# Designing a minibinder for a Mycena WD-like protein

The target is a WD-like domain-containing protein from Mycena, possibly just one domain of it.

Target sequence: MRVPATPPQIICQELVNNLAANPRNNVGDLPRAVCLGQSRNECCVSWSAGVGNIPQGDLSSAASQVLGGCTEGLVVSGLARNVQLGGKCVTECLSNRVDGCS

Starting binder: SEVKEIKAFTEQVLDVAKIFIAKLKKLPPTKMNQYLLREAKKHKKKAKATIAKAQANIDSKDPKIISSLRKTALRIEKKLVVVMNLLIANN

Computed backbone of the complex, before any changes:
Amino acid sequence: MRVPATPPQIICQELVNNLAANPRNNVGDLPRAVCLGQSRNECCVSWSAGVGNIPQGDLSSAASQVLGGCTEGLVVSGLARNVQLGGKCVTECLSNRVDGCS
Amino acid sequence: SEVKEIKAFTEQVLDVAKIFIAKLKKLPPTKMNQYLLREAKKHKKKAKATIAKAQANIDSKDPKIISSLRKTALRIEKKLVVVMNLLIANN
């Protein structure tokens, strides 16, 4: 039986939609994450290394792939490797933690 | 214990039902959204009842009790997956 530590899919879907809908809004490395929700029901898109300030739309394609491929029941957790962010090749993760790609 | 795991799983399901209810209350009250809200509330109640039953039997090793609790918890999740998919598709 599945155990908590994974964000609700519905929250992750909303986050990914917001990233895509407002693609020019900048996000930075402090923290290396963009999150939506509260407490253990928070969904975070995070990345494995510093990339500087980037447009949040750059996060949306890999996050959408993880959302489509790594959902189980009501929750999602997973990662995409080799994502180009800010000229760097990093891992991008969906989880319920700000530091989900550490 | 298996009952402790079922309780934890059902608590996660309850959390998600509460999220659906909060989102549906903020949406226009279309016939579909009103149906989804009723379904989410119904399964929230069932999740609370299942959590209470799991707690009352927290130390049980009776396979019939464990099987009944597991089946009920998974059915509630399955029903809420349907609510989620319709909520996403219609909003």

Every structure and binding effect here is a computed prediction, not a laboratory measurement.

## Round 1

Is binding tighter or looser after the binder mutations Phe9→Leu, Ile19→Asp and Lys23→Thr? Far looser, as predicted, with no reliable pose. In the starting design, Ile19 rests against the target's Pro8, Ile11 and Asn41, and Lys23 forms a salt bridge with its Glu14. Aspartate probably suits that largely greasy patch poorly, and threonine has no charge for the bridge.

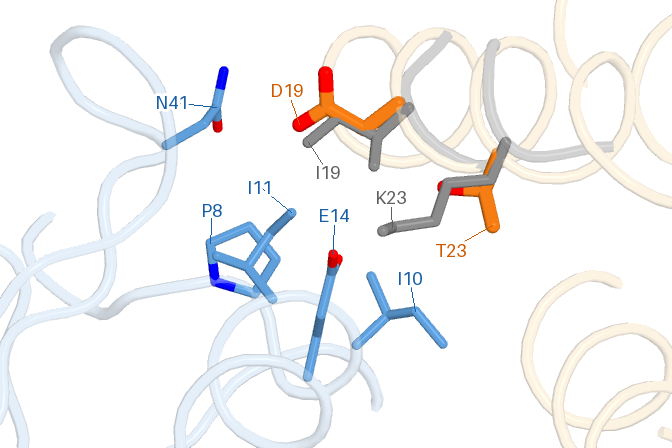
Ile19→Asp and Lys23→Thr, overlaid on the earlier pose near target Pro8, Ile11 and Glu14, with old side chains gray, new ones orange and target residues blue. Throughout, dashed lines are the polar contacts of just the one model drawn; a bond that most other predictions lack is treated as absent in the text.

## Round 2

Do Phe9→Leu, Glu77→Gln and Leu80→Val enhance affinity, reduce it or leave it alone? Predicted affinity falls steeply, and the docking becomes uncertain. Phe9 originally covers the target's Met1 and Arg2, while Glu77 and Leu80 flank its Leu74. Smaller side chains at 9 and 80 may leave gaps.

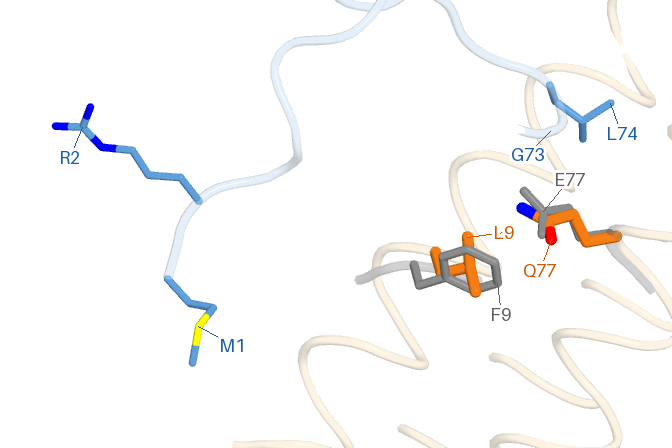
Phe9→Leu and Glu77→Gln near target Met1, Arg2 and Leu74.

## Round 3

Where does the variant with Phe9→Glu, Lys23→Leu and Met84→Arg land relative to the current lead, still the starting design? On par, by prediction. Glu9 loses steady contact and Leu23 gives up the salt bridge. Meanwhile, Arg84 trades methionine's contact with target Leu74 for hydrogen bonds to the target's Gln9 and Gly73 backbone. Gains and losses may cancel.

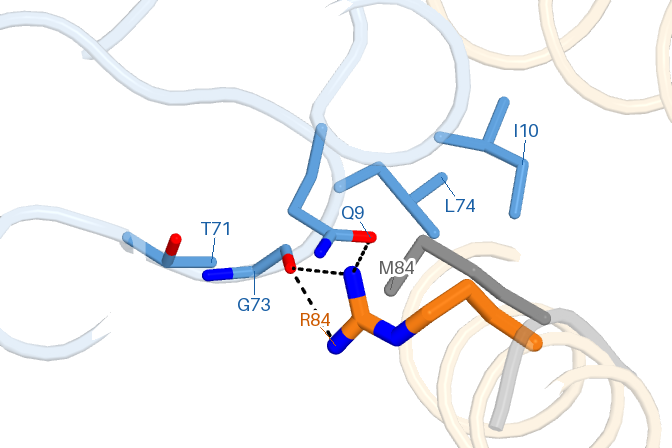
Met84→Arg near target Gln9, Gly73 and Leu74.

## Round 4

What's the binding outcome of Ile6→Val, Phe9→Tyr and Leu80→Phe? A large predicted reduction, with no convincing complex. Ile6 and Phe9 both meet target Met1 in the lead, and Leu80 meets target Leu74. The substitutions are chemically mild, so shape may be the problem.

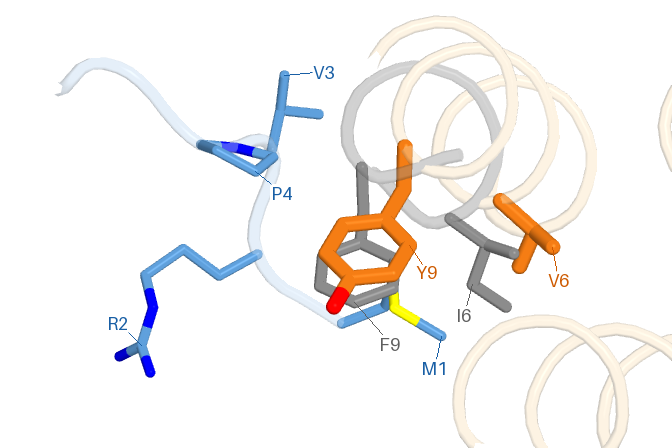
Phe9→Tyr and Ile6→Val near target Met1 and Arg2.

## Round 5

Do Asp15→Glu, Glu77→Asn and Leu87→Val tighten or loosen binding? The modelled binding is much looser, and its geometry unclear. The lead's Asp15 pairs with target Arg40, and its Leu87 touches target Ile10. Glutamate keeps the charge but changes the reach, while the shorter residues at 77 and 87 may fall short of their partners.

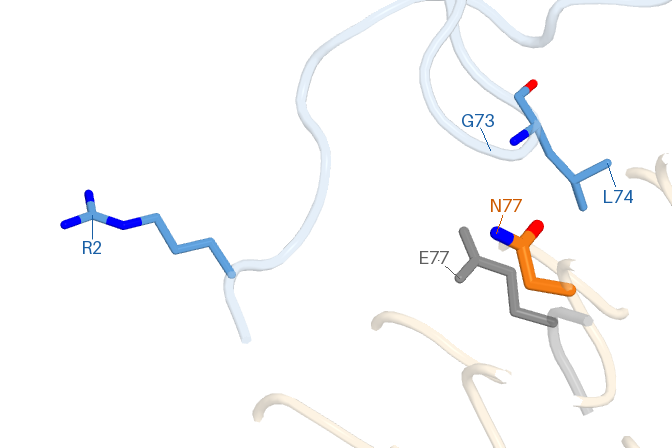
Glu77→Asn near target Gly73 and Leu74.

## Round 6

How should we classify the variant with Arg70→Val, Leu74→Phe and Glu77→Phe? Strongly affinity-reducing in the prediction, with no settled pose. The binder's Arg70 and Leu74 normally lean on target Met1. Adding aromatic rings on neighbouring helical turns could crowd this end of the interface.

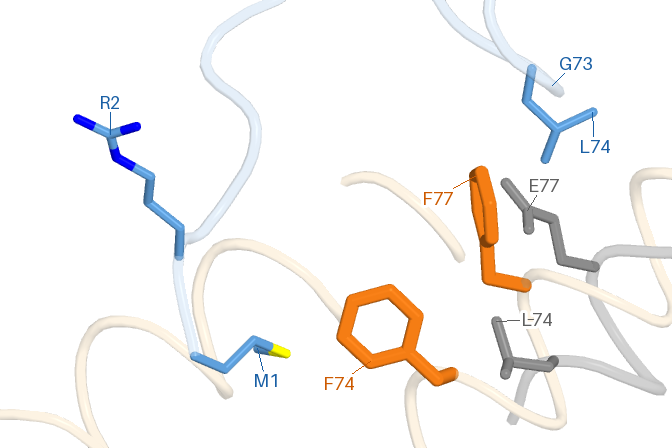
Glu77→Phe and Leu74→Phe in the binder, near target Met1, Gly73 and Leu74.

## Round 7

Do Ala8→Ser, Arg70→Phe and Glu77→Ile put the design above or below the current lead? Far below in computed binding, without a trustworthy placement. Ala8 has no steady contact to lose, so suspicion falls on the charged residues replaced beside the target's Met1 and Leu74.

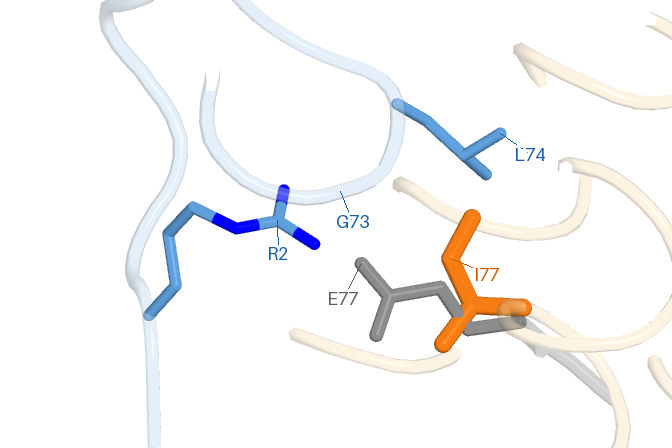
Glu77→Ile, overlaid on the earlier pose near target Gly73 and Leu74.

## Round 8

What happens to binding with Gln12→Phe, Glu77→Lys and Met84→Phe? It is predicted to drop sharply, leaving the pose unresolved. The lead's Gln12 hydrogen-bonds to target Arg2, which a phenylalanine side chain cannot do. The charge reversal at 77 and a rigid ring at 84 could add to the cost.

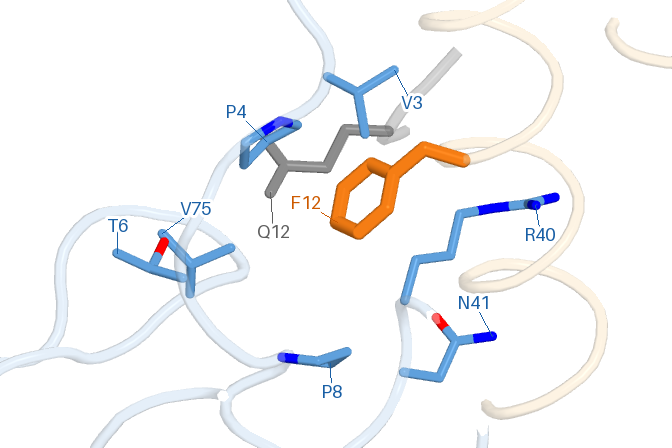
Gln12→Phe near target Pro4, Thr6 and Val75.

## Round 9

Tighter or looser after Lys4→Gln, Leu27→Val and Met84→Arg? Tighter, by prediction, and this becomes the current lead. Arg84 again hydrogen-bonds to the target's Gln9 and Gly73 backbone, its long arm ending in donors that methionine lacks. That is a plausible source of the gain, since positions 4 and 27 make no steady contact, but it is not tested alone.

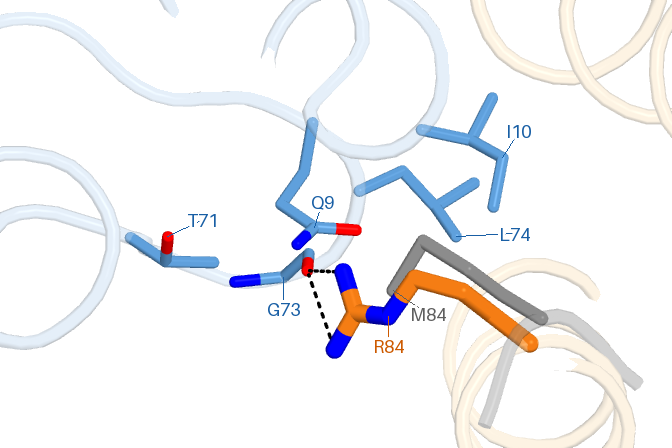
Met84→Arg near target Gln9, Ile10 and Gly73.

## Round 10

Are Ile19→Glu, Phe20→His and Arg70→Gln affinity-enhancing, affinity-reducing or neutral? Heavily affinity-reducing in the model, which finds no dependable pose. Ile19 and Phe20 together cover the target's Pro8, Ile10, Ile11 and Leu74. Polar replacements would probably pay to shed water there and get little back.

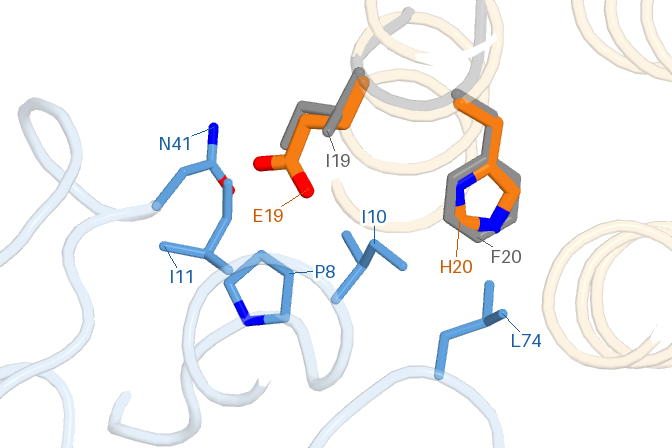
Ile19→Glu and Phe20→His, overlaid on the earlier pose near target Ile10, Ile11 and Leu74.

## Round 11

Where do Asp15→Asn, Leu80→Met and Arg84→Trp leave the design? Far beneath the current lead in predicted binding, with doubtful docking. Asparagine cannot keep the salt bridge to target Arg40, and tryptophan is unlikely to reproduce arginine's hydrogen bonds to the target's Gln9 and Gly73.

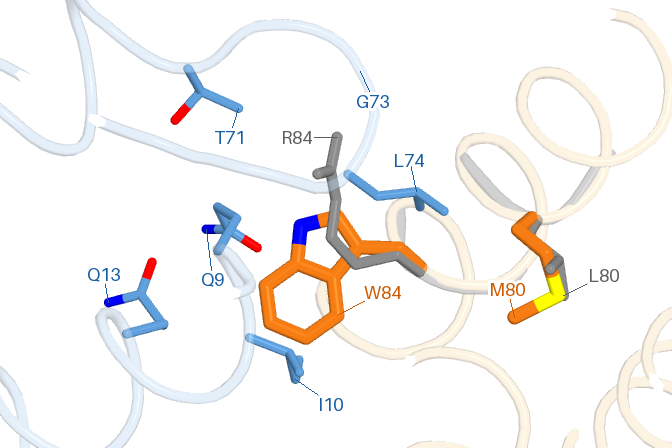
Arg84→Trp and Leu80→Met, overlaid on the earlier pose near target Gln9, Gly73 and Leu74.

## Round 12

What's the outcome of Val13→Ala, Phe20→Leu and Val82→Lys? A predicted improvement, so all three carry forward. Ala13 only grazes target Leu74, which valine contacted fully. Leu20 just brushes target Ile10, where phenylalanine reached both Ile10 and Leu74, and Lys82 makes no steady contact. These thinner contacts don't explain the gain.

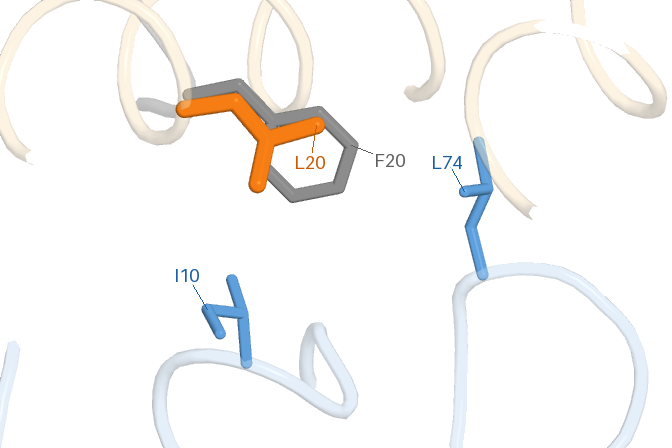
Phe20→Leu near target Ile10 and Leu74.

## Round 13

Is the grip tighter or looser with Ile6→Pro, Phe9→His and Ala13→Leu? The predicted grip is looser. Positions 6 and 9 both let go of target Met1, although His9 hydrogen-bonds to target Arg2. Leu13 gains no real purchase on target Leu74. Proline may also disturb the first helix, where Gln12 loses contact with the target's Thr6 and Val75.

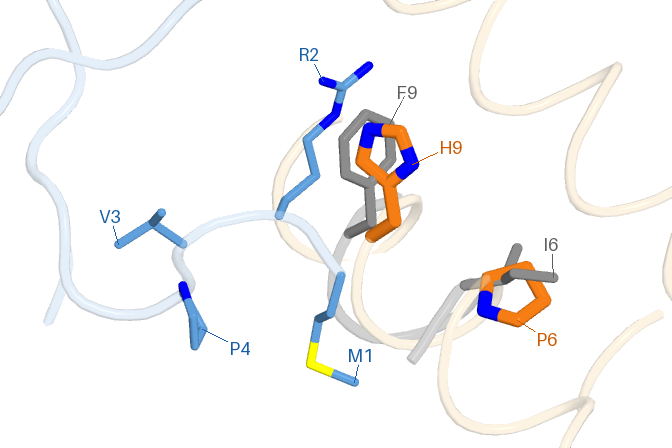
Phe9→His and Ile6→Pro near target Met1 and Arg2.

## Round 14

Do Gln12→Met, Asp15→Gln and Arg84→Thr raise affinity, lower it or neither? Computed affinity is far lower. Met12 lies against the target's Leu74 and Val75 but loses the hydrogen bond to its Thr6 backbone. Gln15 drops the bridge to target Arg40, and Thr84 retains only target Ile10. Greasy contact apparently cannot replace these polar links.

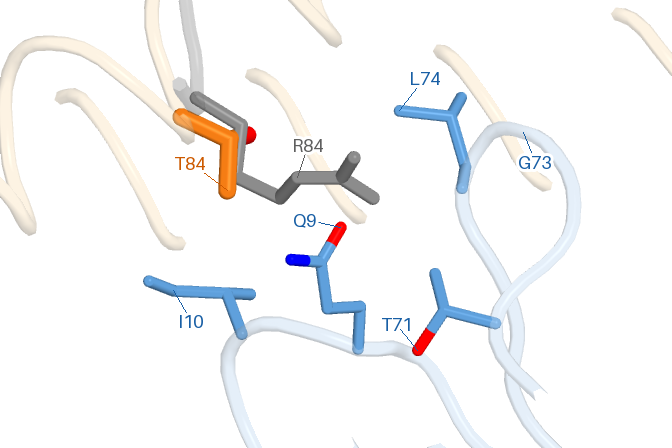
Arg84→Thr near target Gln9, Ile10 and Gly73.

## Round 15

How does the variant with Thr10→Gly, Thr50→Leu and Ser68→Ala compare with the current lead? It is predicted to bind better and takes over. None of these positions steadily touches the target, so the effect is presumably indirect, perhaps through how the helices settle. Phe9 now reaches target Leu74 and Leu20 firms up against target Ile10. Glu77 shifts from target Leu74 to Gly73, while Ile6 leaves target Met1 and Gln12 loses its backbone hydrogen bond.

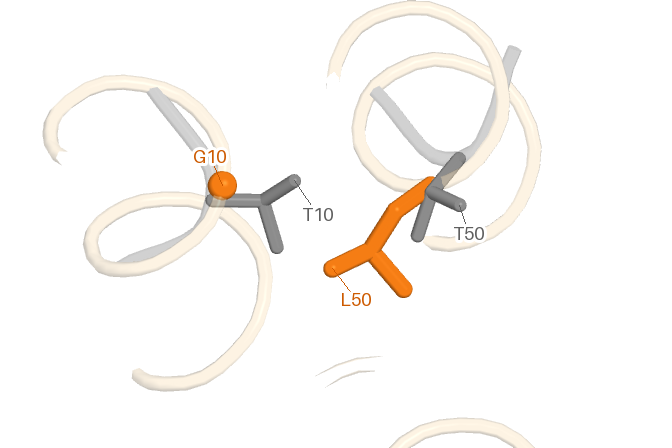
Thr10→Gly and Thr50→Leu, with no target residue close enough to draw.

## Round 16

What do Ala8→Thr, Ala13→Gly and Leu74→His do to binding? They reduce it, according to the prediction. Thr8 gains target Val3 and His74 gains target Met1, but Phe9 loses target Leu74 and Val16 loses target Pro8. A further glycine near the binder's Gly10 may make that helix too flexible.

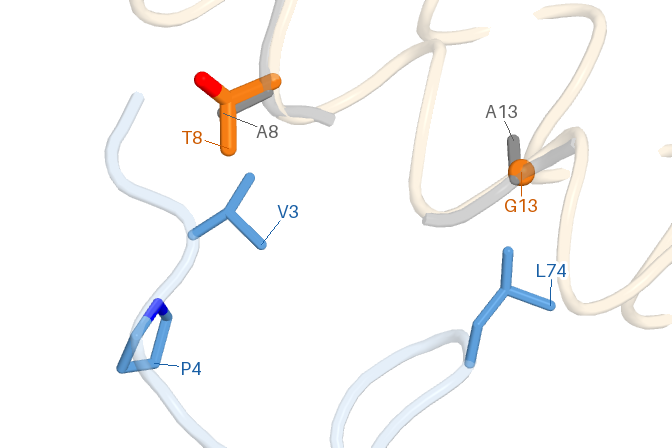
Ala8→Thr and Ala13→Gly near target Val3, Pro4 and Leu74.

## Round 17

Should we expect tighter or looser binding from Asp15→Pro, Ile19→Asn and Glu77→Ile? Much looser is the prediction, with no credible pose. Proline removes the charge facing target Arg40 and probably kinks the helix, while asparagine puts a polar group against target Ile11.

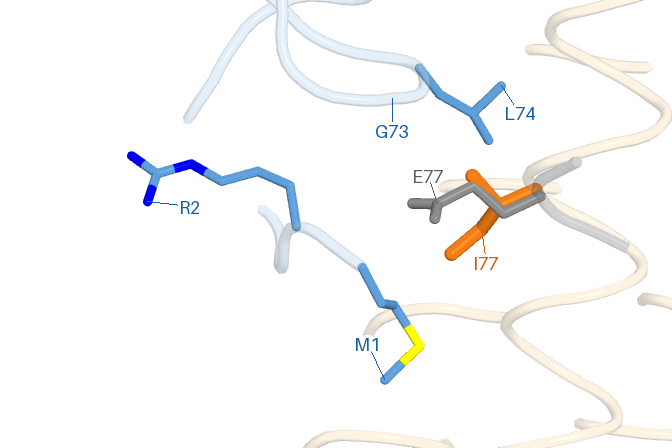
Glu77→Ile, overlaid on the earlier pose near target Gly73 and Leu74.

## Round 18

Which class fits Ala8→Tyr, Arg84→Ser and Ile88→Leu: enhancing, reducing or neutral? Reducing, by a wide computed margin. Tyr8 merely skims target Pro4, and Leu88 keeps target Ile10 while adding Gln13. Ser84 still hydrogen-bonds to target Gln9 but loses the target's Gly73 backbone and Ile10, suggesting that reach matters.

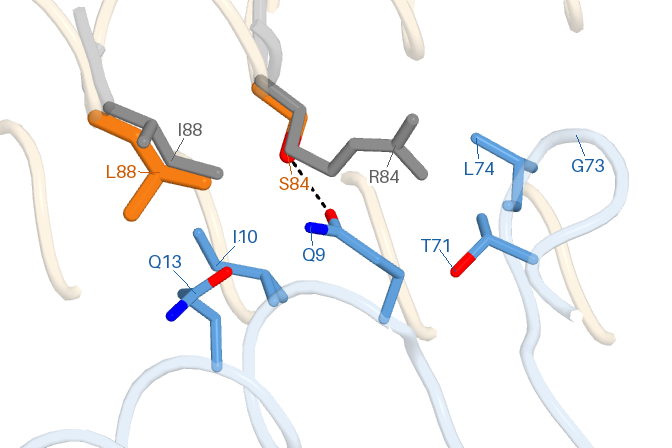
Arg84→Ser and Ile88→Leu near target Gln9, Ile10, Gln13 and Gly73.

## Round 19

Where does the variant with Glu5→Gln, Asp15→Tyr and Arg84→Asn land? Far below the current lead in predicted binding. Gln5 picks up target Val3, and Tyr15 spreads over the target's Pro8, Ile11 and Asn41, leaving the binder's Glu11 to pair with target Arg40. But Asn84 holds only target Gln9, and Val16 loses the target's Pro8 and Leu74. The new contacts seem poor compensation.

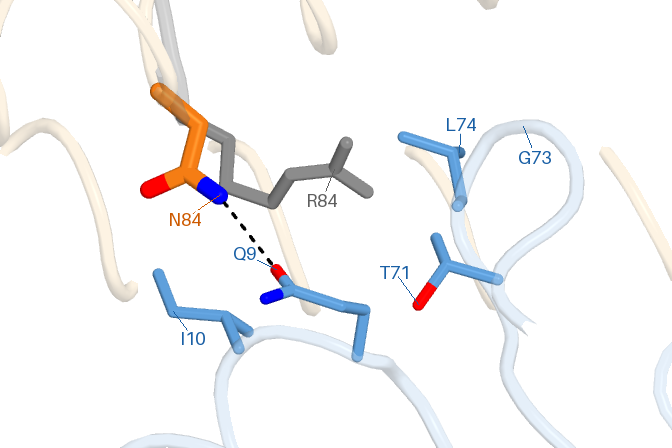
Arg84→Asn near target Gln9, Ile10 and Gly73.

## What this target wants

The best design combines the mutations of rounds 9, 12 and 15. It has a confidently modelled interface and is predicted to bind far better than the start.

Final binder: SEVQEIKAFGEQALDVAKILIAKLKKVPPTKMNQYLLREAKKHKKKAKALIAKAQANIDSKDPKIISALRKTALRIEKKLVKVRNLLIANN

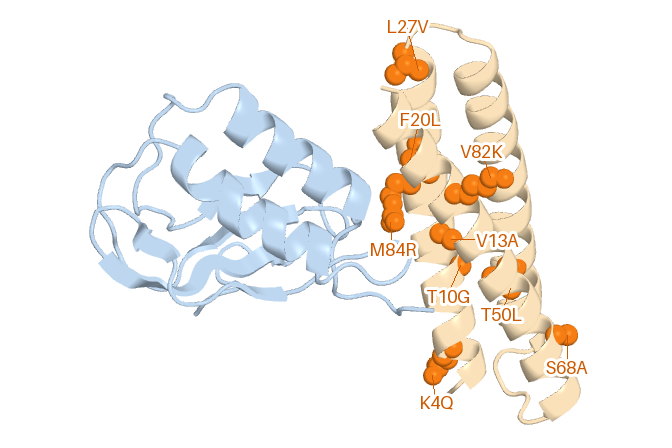
The final complex, with the target pale blue, the binder pale orange and side chains that differ from the start as orange spheres.

The predictions favor a hydrophobic face on the binder's first and third helices. Phe9, Val16 and Leu80 surround target Leu74, Ile19 covers target Ile11, and Leu20 and Ile88 meet target Ile10. More bulk is not automatically favored, as the best design has smaller residues at 13 and 20.

Around that face, they favor well-placed polar side chains: a short acid at 15 for the target's Arg40 and Asn41, lysine at 23 for its Glu14, and arginine at 84, long enough to span its Gln9 and Gly73 backbone. Gln12 and Glu77 are also worth keeping, beside the target's Val75 and Gly73 respectively.

The predictions disfavor polar residues at 19 and prolines in the first helix. Every variant replacing Asp15, Glu77, Leu80 or Arg84 also fares far worse, though mutations always come in groups, so each position's share remains an inference.